# Questions on a Binder for a Bilaterian Endonuclease/Exonuclease/Phosphatase Domain

The target is an endonuclease/exonuclease/phosphatase domain-containing protein from Bilateria (the sequence may be one domain of it): MSVYSPTNVALIEEVERFYDDLRTAIHHVPAHNFMIILGDFNARLGPEDAPFTYHTNTNRNGEHLAALLMEHELLAANTLFRKRMGKRWTFQDRATSMQRQLDYILVRRKWRKSILNAESYSTFDSVGSDHRVVAARLRLSLRVPKSAPRAGKPSREALNSRPTTQRR

The starting design, a 65-residue minibinder: MKSIFIIDIPSKDKDKDIIITKKEIEEVLKGSPKKAEEIAKKIAKKNGIDAKFYLMKDKKLFLLN

The predicted pose of the binder on its target:
């Protein structure tokens, strides 16, 4: 059966709206607060966009996520640790048994050192579930170190050159 | 159906080990917004944090506390 489906257009618009809503929510979180964003992004990231990924390429949905990460200087925490491939995927298709990494924990890059571990888990109670839960262990600090000399790039390095307020 | 859990923790909550379990995350993401509110309050209490919690679900953004 040949299908011209409005679902392709609706899916594109739905994805764009999802990220617009997410950007709005991020704007409500003060820039110096610790922010954690968790969930199913239905997006594949490849090595071009994250260091330790399950997939070899970023897909179309992944390009939206990668743009969000760059735009807001975020990291996907469950791509920051060299885990075995079996600990990276978060979704398994019931019909085909295909495994994908689609769920992420997003954190601000400046809080990278507060992230002690992140990986995906299946629990014994998750029989029949097609999505694993992604978990991270975090440690926070309010102390801000004195800034290093500026590197002159419009990147996360610019945060290293901000005037430091030393907290006691 | 995409559900996103957002946690906003003020930087003043220093030196805390924040533990959010896999079960808590699952219940927030897969349960009702009312159940998510219940779990978010428990997370804040057990970790001793002054945090705001949001749930994006069904094209709505819920403040959970």
């Amino acid at each position: 059966m040949s299908v011209y489906s409005p679902t392709n257009v609706a899916l594109i618009e739905e994805v764009e709206r999802f990220y617009d809503d997410l950007r709005t929510a991020i704007h409500h979180v003060p820039a110096h607060n610790f922010m954690i964003i968790l969930g199913d992004f239905n997006a594949r990231l490849g090595p071009e966009d994250a260091p330790f990924t399950y997939h070899t390429n970023t897909n179309r949905n992944g390009e939206h996520l990668a743009a969000l990460l760059m735009e807001h200087e975020l990291l996907a925490a469950n791509t920051l640790f060299r885990k075995r491939m079996g600990k990276r995927w978060t979704f398994q298709d019931r019909a085909t048994s295909m495994q994908r990494q689609l769920d992420y924990i997003l954190v601000r890059r400046k809080w990278r050192k507060s992230i002690l571990n992140a990986e995906s888990y299946s629990t014994f109670d998750s029989v029949g579930s097609d999505h694993r839960v992604v978990a991270a262990r975090l440690r926070l600090s309010l102390r801000v170190p004195k800034s290093a000399p500026r590197a002159g790039k419009p990147s996360r390095e610019a945060l290293n050159s901000r005037p430091t307020t030393q907290r006691r | 159906m995409k559900s996103i859990f957002i946690i906003d923790i003020p930087s003043k909550d220093k030196d805390k080990d924040i533990i959010i379990t896999k079960k808590e995350i699952e219940e927030v993401l897969k349960g009702s917004p009312k159940k998510a509110e219940e779990i978010a309050k428990k997370i804040a209490k057990k970790n001793g944090i002054d945090a705001k919690f949001y749930l994006m679900k069904d094209k709505k953004l819920f403040l959970l506390n």

The structures and binding effects described here are all computed; however plausible, none has been measured.

1. The starting design is the first reference, meaning the best design so far. In its first strand, D8 packs on the target's V29 and N33 and hydrogen-bonds to N33. In the loop that follows, K14 packs on the target's L142, and D15 only grazes L140 and S141. Does D8F + K14L + D15Y raise predicted binding? It doesn't; it lowers it by a wide margin, so the reference stands. F8 now sits against V29 and M35, without the bond to N33, and L14 turns to F34, W111 and L140. The whole pose shifts, and the binder's I7 loses its packing on I36. One likely factor is the swap of a charged, bonding side chain for a greasy ring beside polar N33, though three replacements share the result.

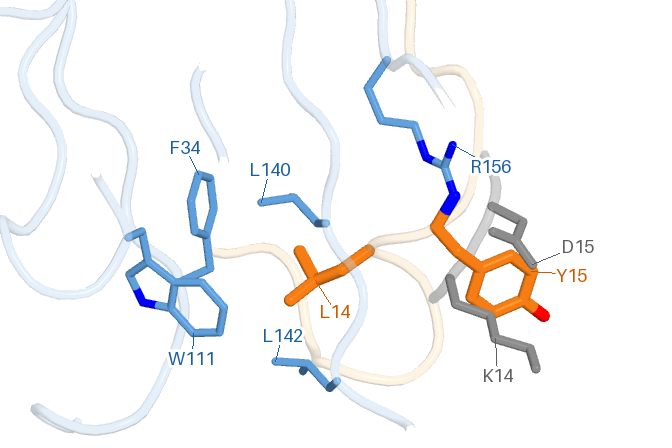
The K14L and D15Y replacements, with the old side chains gray, the new ones orange and target residues F34, W111, L140, L142 and R156 blue; the old binder is laid onto the new pose. In every panel, a dashed line is a polar contact in that particular model; the text follows the consensus of the predictions, so the two can differ.

2. I7 and I9 lie in the binder's first strand, paired through their backbones with the target's I36 and F34. I7 also packs on I36, and I9 on F34 and L140. Would one anticipate the I7M + I9Q variant to bind the target less well than the reference? Yes, the predicted binding is much weaker, and neither replacement is kept. Yet the backbone pairing survives, M7 adds F34 to its contacts, Q9 still lies on F34 and L140, and S11 gains a hydrogen bond to the backbone of H32. The likely cost is polar glutamine placed against greasy neighbors.

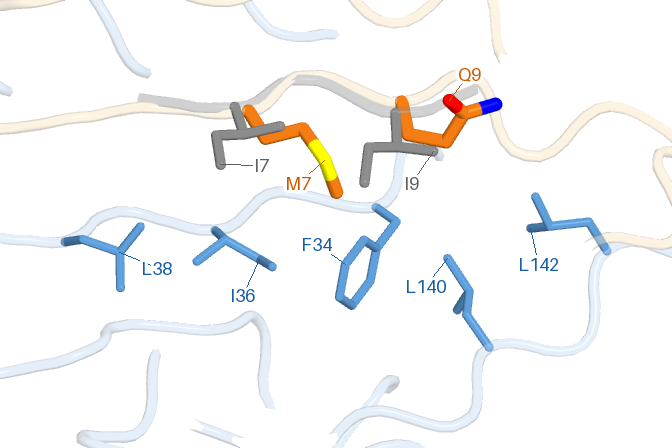
The I7M and I9Q replacements beside target residues F34, I36, L38, L140 and L142.

3. I4, near the start of the same strand, packs on the target's F18, L38, G39 and F41. I7 is as before, and S11, in the loop, grazes H32 and N33. Does I4Y + I7V + S11V do anything to predicted binding at all? Yes, it weakens it greatly, and the reference is unchanged. Y4 keeps F18 but trades its other partners for L22 and I37, and hydrogen-bonds to the backbone of L22. V7 holds its contacts, while V11 gains N33, W111 and L142. The binder's M56 loses F18 and L22. A plausible reading is that the bulky, partly polar tyrosine suits this spot less well than isoleucine.

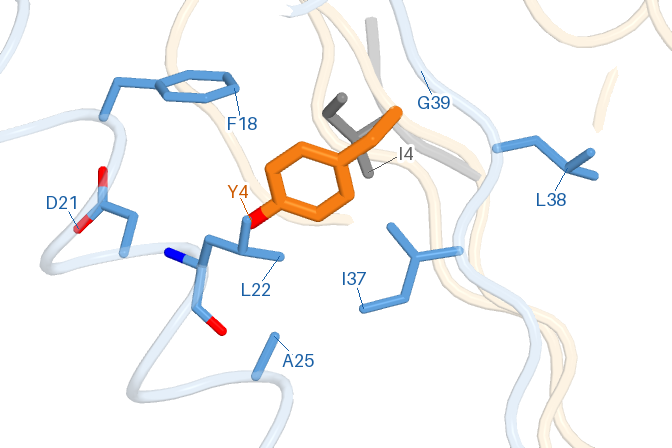
The I4Y replacement near target residues F18, D21, L22, A25, I37, L38 and G39.

4. Position 4 comes up again, this time with a ring that has no hydroxyl, alongside a change at the lightly touching S11. I need a binder predicted to be at least as good as the reference. Does the I4F + S11T variant clear that bar? No, it falls short, so I4 and S11 stay. F4 meets F18, D21, L22 and A25 but leaves L38, G39 and F41. T11 gains N33, F34 and W111. On the binder's helix, K22 loses Y121 and I25 loses V133. Size may be the trouble at position 4, since this ring, like tyrosine's, gives up the contacts with L38, G39 and F41.

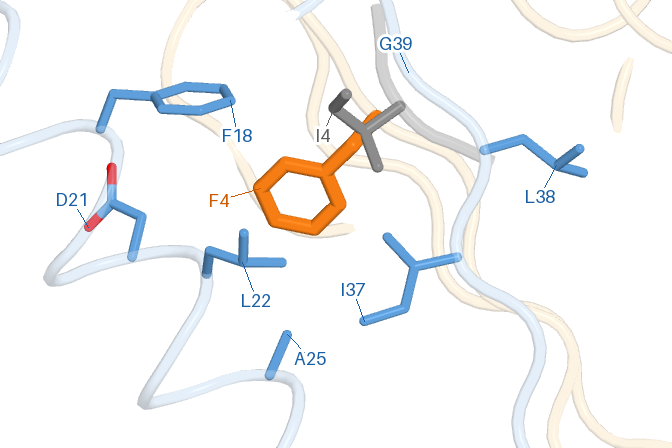
The I4F replacement near target residues F18, D21, L22, A25, I37, L38 and G39.

5. S11 and D15 sit in the binder's loop, the first grazing the target's H32 and N33, the second L140 and S141. Does S11K + D15G raise predicted binding? It doesn't; predicted binding is flat, and the reference is kept. K11 now reaches W111 and L142, while G15 has no steady contact. Since both old side chains touched the target only faintly, there was probably little to lose here.

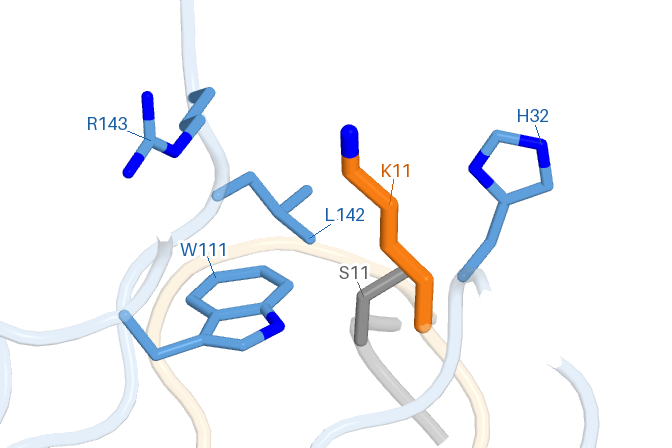
The S11K replacement near target residues H32, W111, L142 and R143.

6. F5, in the first strand, pairs through its backbone with the target's L38 and packs on it. K14 packs on L142, and D15 makes its light touch on L140 and S141. Would one anticipate the F5W + K14R + D15G variant to bind the target less well than the reference? Yes, its predicted binding is weaker, and the reference carries on. W5 keeps both contacts with L38. R14 only brushes L140, S141 and L159, and the binder's E26 loses V133. Tryptophan's extra bulk may be a poor fit at position 5, but the weakened contact at 14 could matter as much.

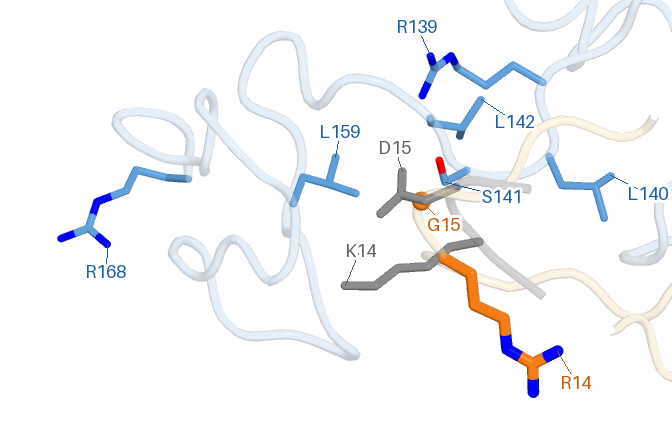
The K14R and D15G replacements near target residues R139, L140, S141, L142, L159 and R168.

7. D8 packs on the target's V29 and N33 and bonds to N33. M56, in the binder's third strand, packs on F18, D21 and L22 of the target's helix. Does D8N + M56K do anything to predicted binding at all? Yes, it weakens it greatly, and both old residues remain. N8 reproduces every listed contact of D8. K56 forms a salt bridge with D21 but leaves F18 and L22. The new charge pair probably does not repay the lost greasy contact, though the charge removed at position 8 may also count.

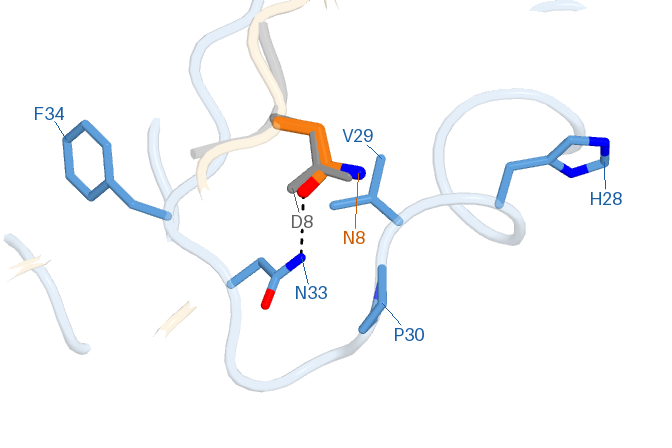
The D8N replacement near target residues H28, V29, P30, N33 and F34.

8. K2, near the binder's start, grazes the target's D40 and N42. I9 pairs with F34 and packs on F34 and L140, and E26, on the binder's helix, packs on V133. I need a predicted match for the reference or better. Does the K2R + I9A + E26Q variant clear that bar? No, it falls short, and nothing is carried forward. R2 settles more firmly on D40, F41 and N42, and Q26 still meets V133. A9 keeps only the backbone pairing, so the likely loss is greasy surface against F34 and L140.

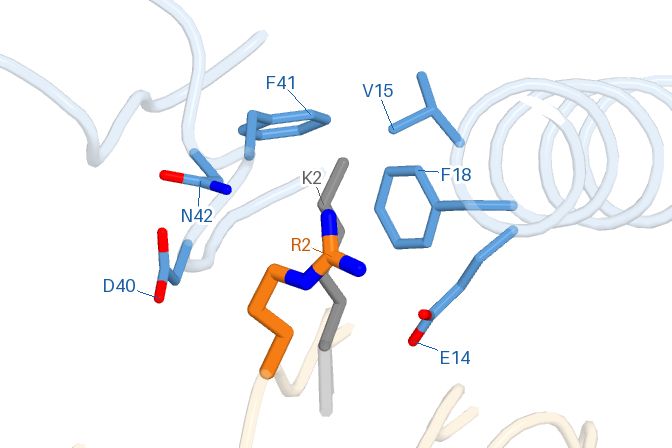
The K2R replacement near target residues E14, V15, F18, D40, F41 and N42.

9. K12, in the loop, has no steady target contact, and D17, at the start of the second strand, grazes the target's R139. Does K12P + D17V raise predicted binding? It doesn't; it lowers it, and the reference holds. P12 gains W111 and L142, while V17 still only grazes R139. Losing a negative charge beside a positive arginine is one plausible reason, but proline's effect on the loop cannot be separated from it.

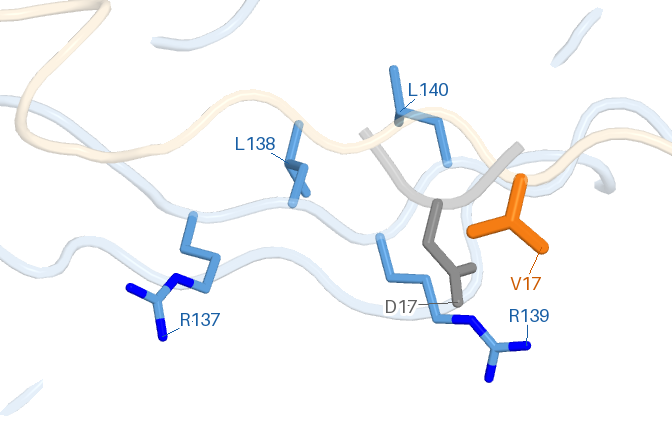
The D17V replacement near target residues R137, L138, R139 and L140.

10. I9 lies on the target's F34 and L140, D15 skims L140 and S141, and I18, in the second strand, packs on L140. Would one anticipate the I9T + D15M + I18K variant to bind the target less well than the reference? Yes, the predicted binding is much weaker, so all three replacements are dropped. The model gives no placement that can be trusted, so no new contacts can be read. Putting polar threonine and charged lysine where two isoleucines met greasy surface is a likely cause.

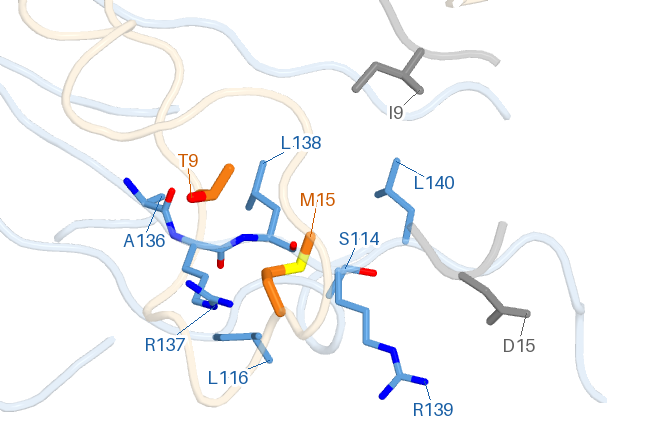
The I9T and D15M replacements, with the variant laid onto the earlier design's pose, near target residues S114, L116, A136, R137, L138, R139 and L140.

11. Three loop residues change next: P10, which grazes the target's N33; S11, which grazes H32 and N33; and K14, which packs on L142. Does P10N + S11H + K14W do anything to predicted binding at all? Yes, it weakens it greatly, and the loop stays as it was. W14 lands on H32, N33, F34 and W111, but H11 has no steady contact. The pose shifts and I7 loses I36, although K59 picks up E14. The large ring at 14 may gain its own contacts at the expense of the strand's position.

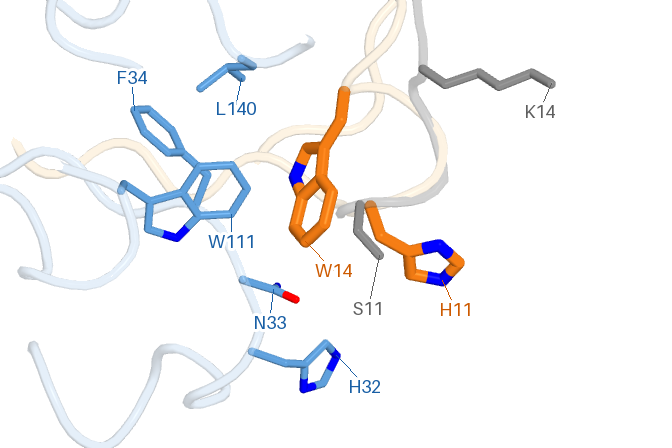
The K14W and S11H replacements, with the old binder laid onto the new pose, near target residues H32, N33, F34, W111 and L140.

12. I6 packs on the target's I37, and its near neighbor D8 on V29 and N33, with a bond to N33. I need a binder predicted to be no worse than the reference. Does the I6L + D8F variant clear that bar? No, it falls far short, and I6 and D8 are retained. With no reliable pose, the new contacts are unknown. Leucine is close to isoleucine in size and greasiness, so the loss of aspartate's charge and bond is the likelier problem, though this is not isolated.

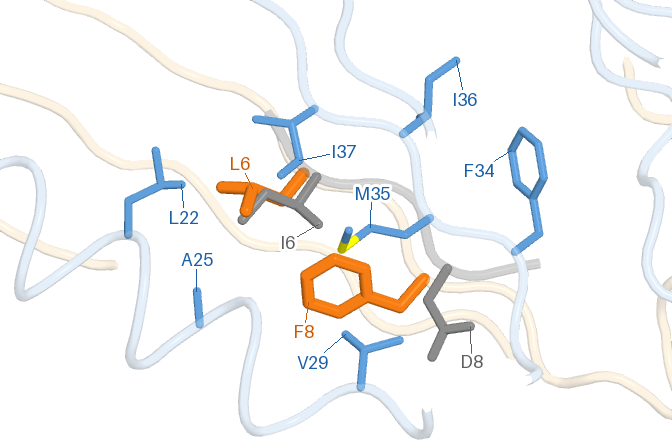
The I6L and D8F replacements near target residues L22, A25, V29, F34, M35, I36 and I37.

13. K2 grazes the target's D40 and N42, K12 touches nothing steadily, and K16, in the second strand, grazes L140. Does K2L + K12R + K16N raise predicted binding? It doesn't; it lowers it greatly, and the three lysines stay. L2 packs on F18, D40 and F41, R12 gains a backbone pairing with L142, and N16 is little changed. I25 loses V133. These contacts do not explain so large a drop; losing a positive charge near D40 may contribute.

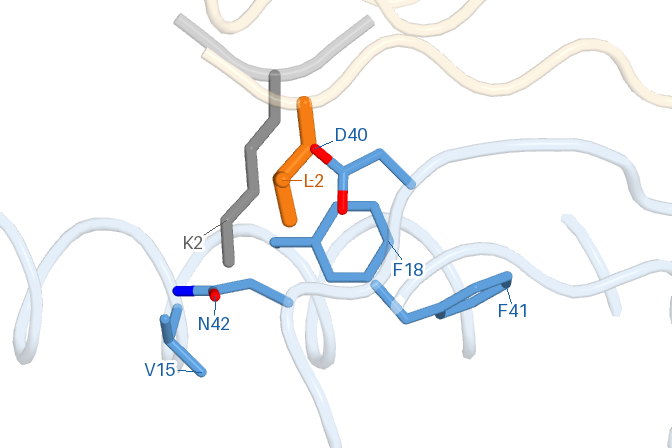
The K2L replacement near target residues V15, F18, D40, F41 and N42.

14. D13, in the loop, and I20, in the second strand, both lack steady contact with the target. Would one anticipate the D13G + I20L variant to bind the target less well than the reference? No; one would anticipate better binding, and this variant becomes the new reference. G13 now grazes L142 and R143, and L20 grazes A135 and A136. Nearby, S11 hydrogen-bonds to the backbone of H32, while D15 bonds to S141 and packs on it. Small, flexible glycine may let the loop settle, but the predicted gain belongs to the pair.

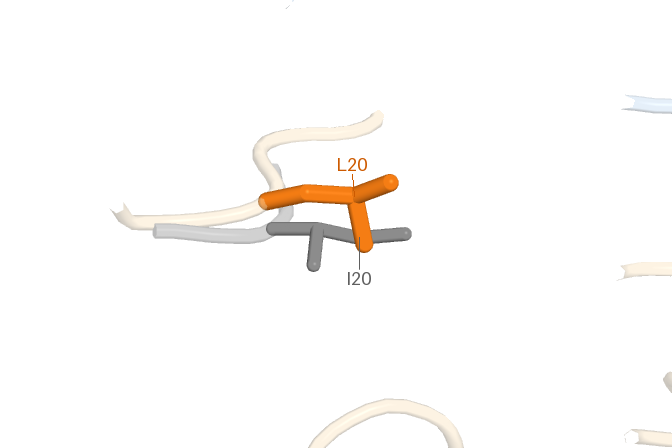
The I20L replacement, with no target residue close enough to be drawn.

15. In the new reference, I9 still pairs with the target's F34 and packs on F34 and L140. On the binder's helix, K22 packs on V133 and K30 hydrogen-bonds to S129. Does I9N + K22F + K30Y do anything to predicted binding at all? Yes, it weakens it greatly, and the reference is untouched. N9 keeps only its backbone pairing, F22 covers T123 and V133, and Y30 has no steady contact. D17 gains a salt bridge with R137 and I18 gains L138, but S11 loses H32 and W111, and Y54 loses H28. Polar asparagine in place of greasy isoleucine is a likely part of the cost.

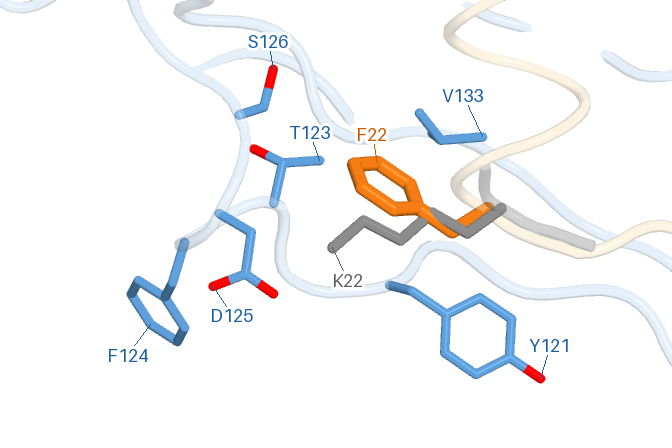
The K22F replacement near target residues Y121, T123, F124, D125, S126 and V133.

16. K16 pairs through its backbone with the target's L140, L20 grazes A135 and A136, and L29, on the binder's helix, grazes L38 and G39. I need a predicted equal of the reference, at least. Does the K16R + L20M + L29R variant clear that bar? No, it falls far short, so the reference is unaltered. R16 loses the pairing and only grazes L140, M20 touches nothing steadily, and R29 forms a salt bridge with D103. D15 loses its bond to S141. A charged side chain probably suits position 29 poorly beside L38, even with a new partner.

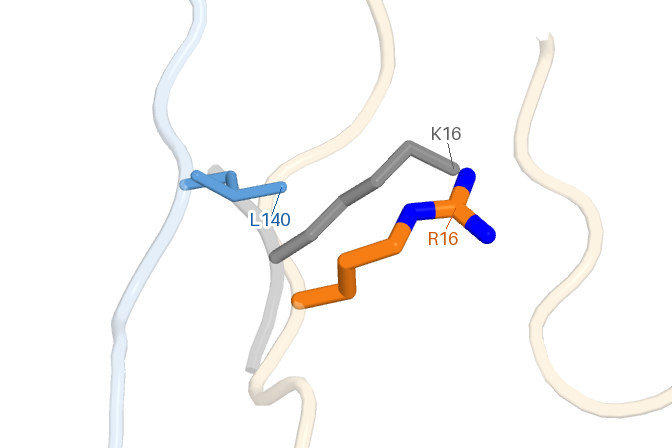
The K16R replacement near target residue L140.

17. F5 pairs with the target's L38 and packs on it, while L29 grazes L38 and G39. Does F5Y + L29M raise predicted binding? It doesn't; it lowers it greatly, and both residues are kept. Y5 has the same listed contacts as F5, and M29 has none that hold. L20 gains L138, but S11 loses W111, D15 loses its packing on S141, and I25 loses V133. The added polar hydroxyl at position 5 may be unwelcome, though the contacts there do not show it.

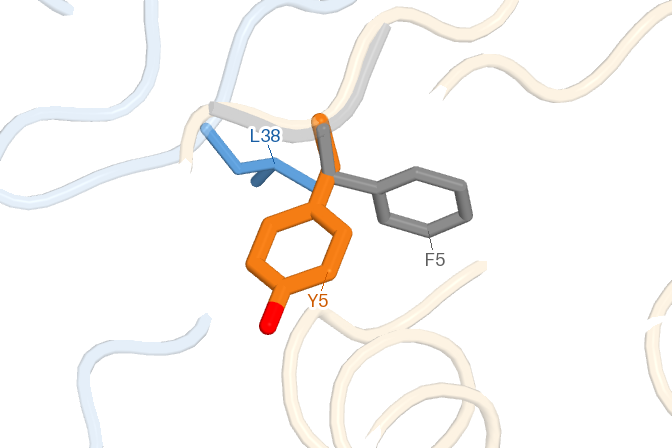
The F5Y replacement near target residue L38.

18. K22 packs on the target's V133, P33 (in the binder's second helix) touches nothing steadily, and M56 packs on F18, D21 and L22. Would one anticipate the K22A + P33V + M56L variant to bind the target less well than the reference? No; one would anticipate better binding, and all three replacements enter the new reference. A22 still meets V133, V33 has no steady contact, and L56 keeps D21 and L22 but not F18. L29 now packs on G39. A small, uncharged side chain may suit the spot beside greasy V133, but no single replacement can be credited.

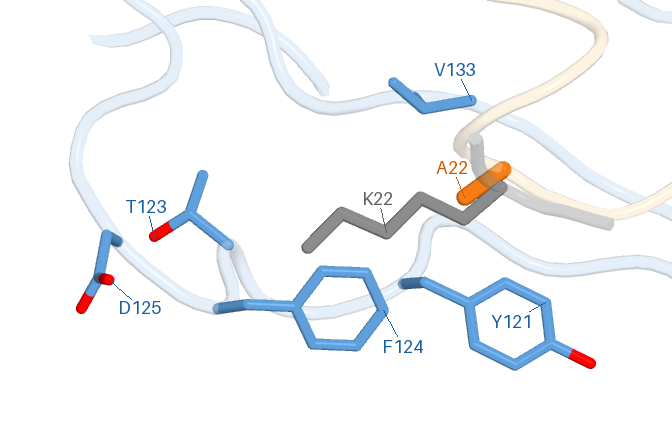
The K22A replacement near target residues Y121, T123, F124, D125 and V133.

19. M1 hydrogen-bonds through its backbone to the target's E14 and packs on F18. S11 bonds to the backbone of H32 and packs on W111. Does M1S + S11E do anything to predicted binding at all? Not really, it's neutral, so the reference keeps M1 and S11. S1 has no steady contact, and E11 keeps only W111. D8 gains packing on N33, and D17 exchanges R139 for a salt bridge with R137, while K2 loses D40. These gains and losses may roughly cancel.

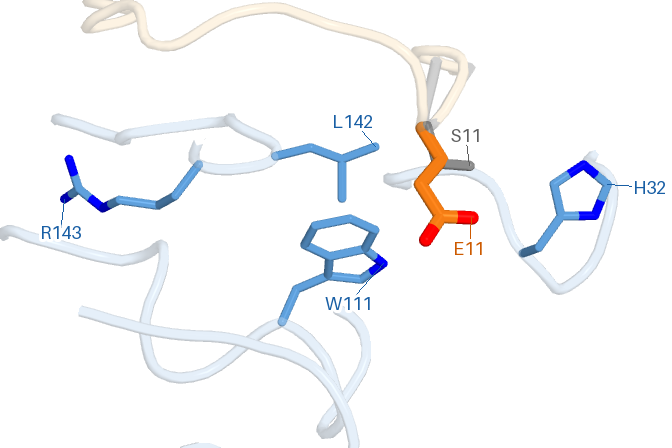
The S11E replacement near target residues H32, W111, L142 and R143.

The best design overall is therefore the reference from step 18, predicted to bind better than the start and carrying D13G, I20L, K22A, P33V and M56L: MKSIFIIDIPSKGKDKDIILTAKEIEEVLKGSVKKAEEIAKKIAKKNGIDAKFYLLKDKKLFLLN

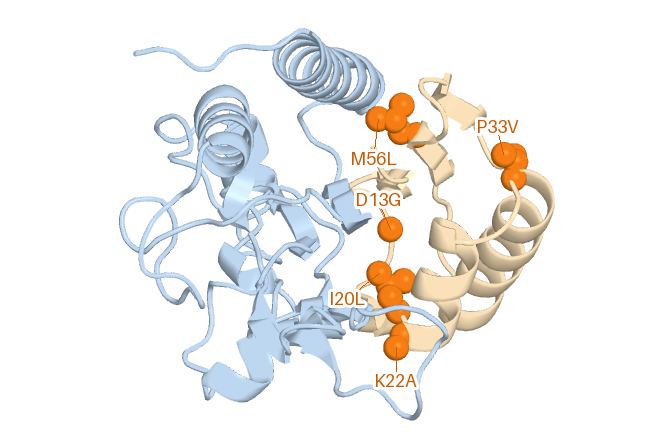
The whole final complex, with the target pale blue, the binder pale orange and the side chains that differ from the start shown as orange spheres.

What does this target want from a binder? The predictions favor a first strand that pairs with the target's F34, I36 and L38 through binder residues 9, 7 and 5. Position 9 calls for a greasy side chain against F34 and L140: glutamine, alanine, threonine and asparagine all appear in variants predicted to bind less well, though never alone. Position 4 favors isoleucine over the larger rings tried, and position 5 favors phenylalanine over tryptophan or tyrosine. D8, beside N33, is best left as aspartate. Each of these lessons comes from combined replacements, so each keeps some doubt.

Elsewhere, the predictions favor a small, uncharged side chain at position 22 against V133, leucine at position 29 near G39, and leucine rather than lysine at 56 against D21 and L22. K16 and I18 pair with the target's L140 and L138, and D17 suits nearby R139. The loop looks more forgiving at position 11, where lysine and glutamate each appear in a variant predicted to be neutral, but no variant that replaces K14 holds up in the predictions. Above all, the predictions favor avoiding polar groups on the greasy strand contacts, and not counting on a new contact, or even a salt bridge, to repay the loss of an old one.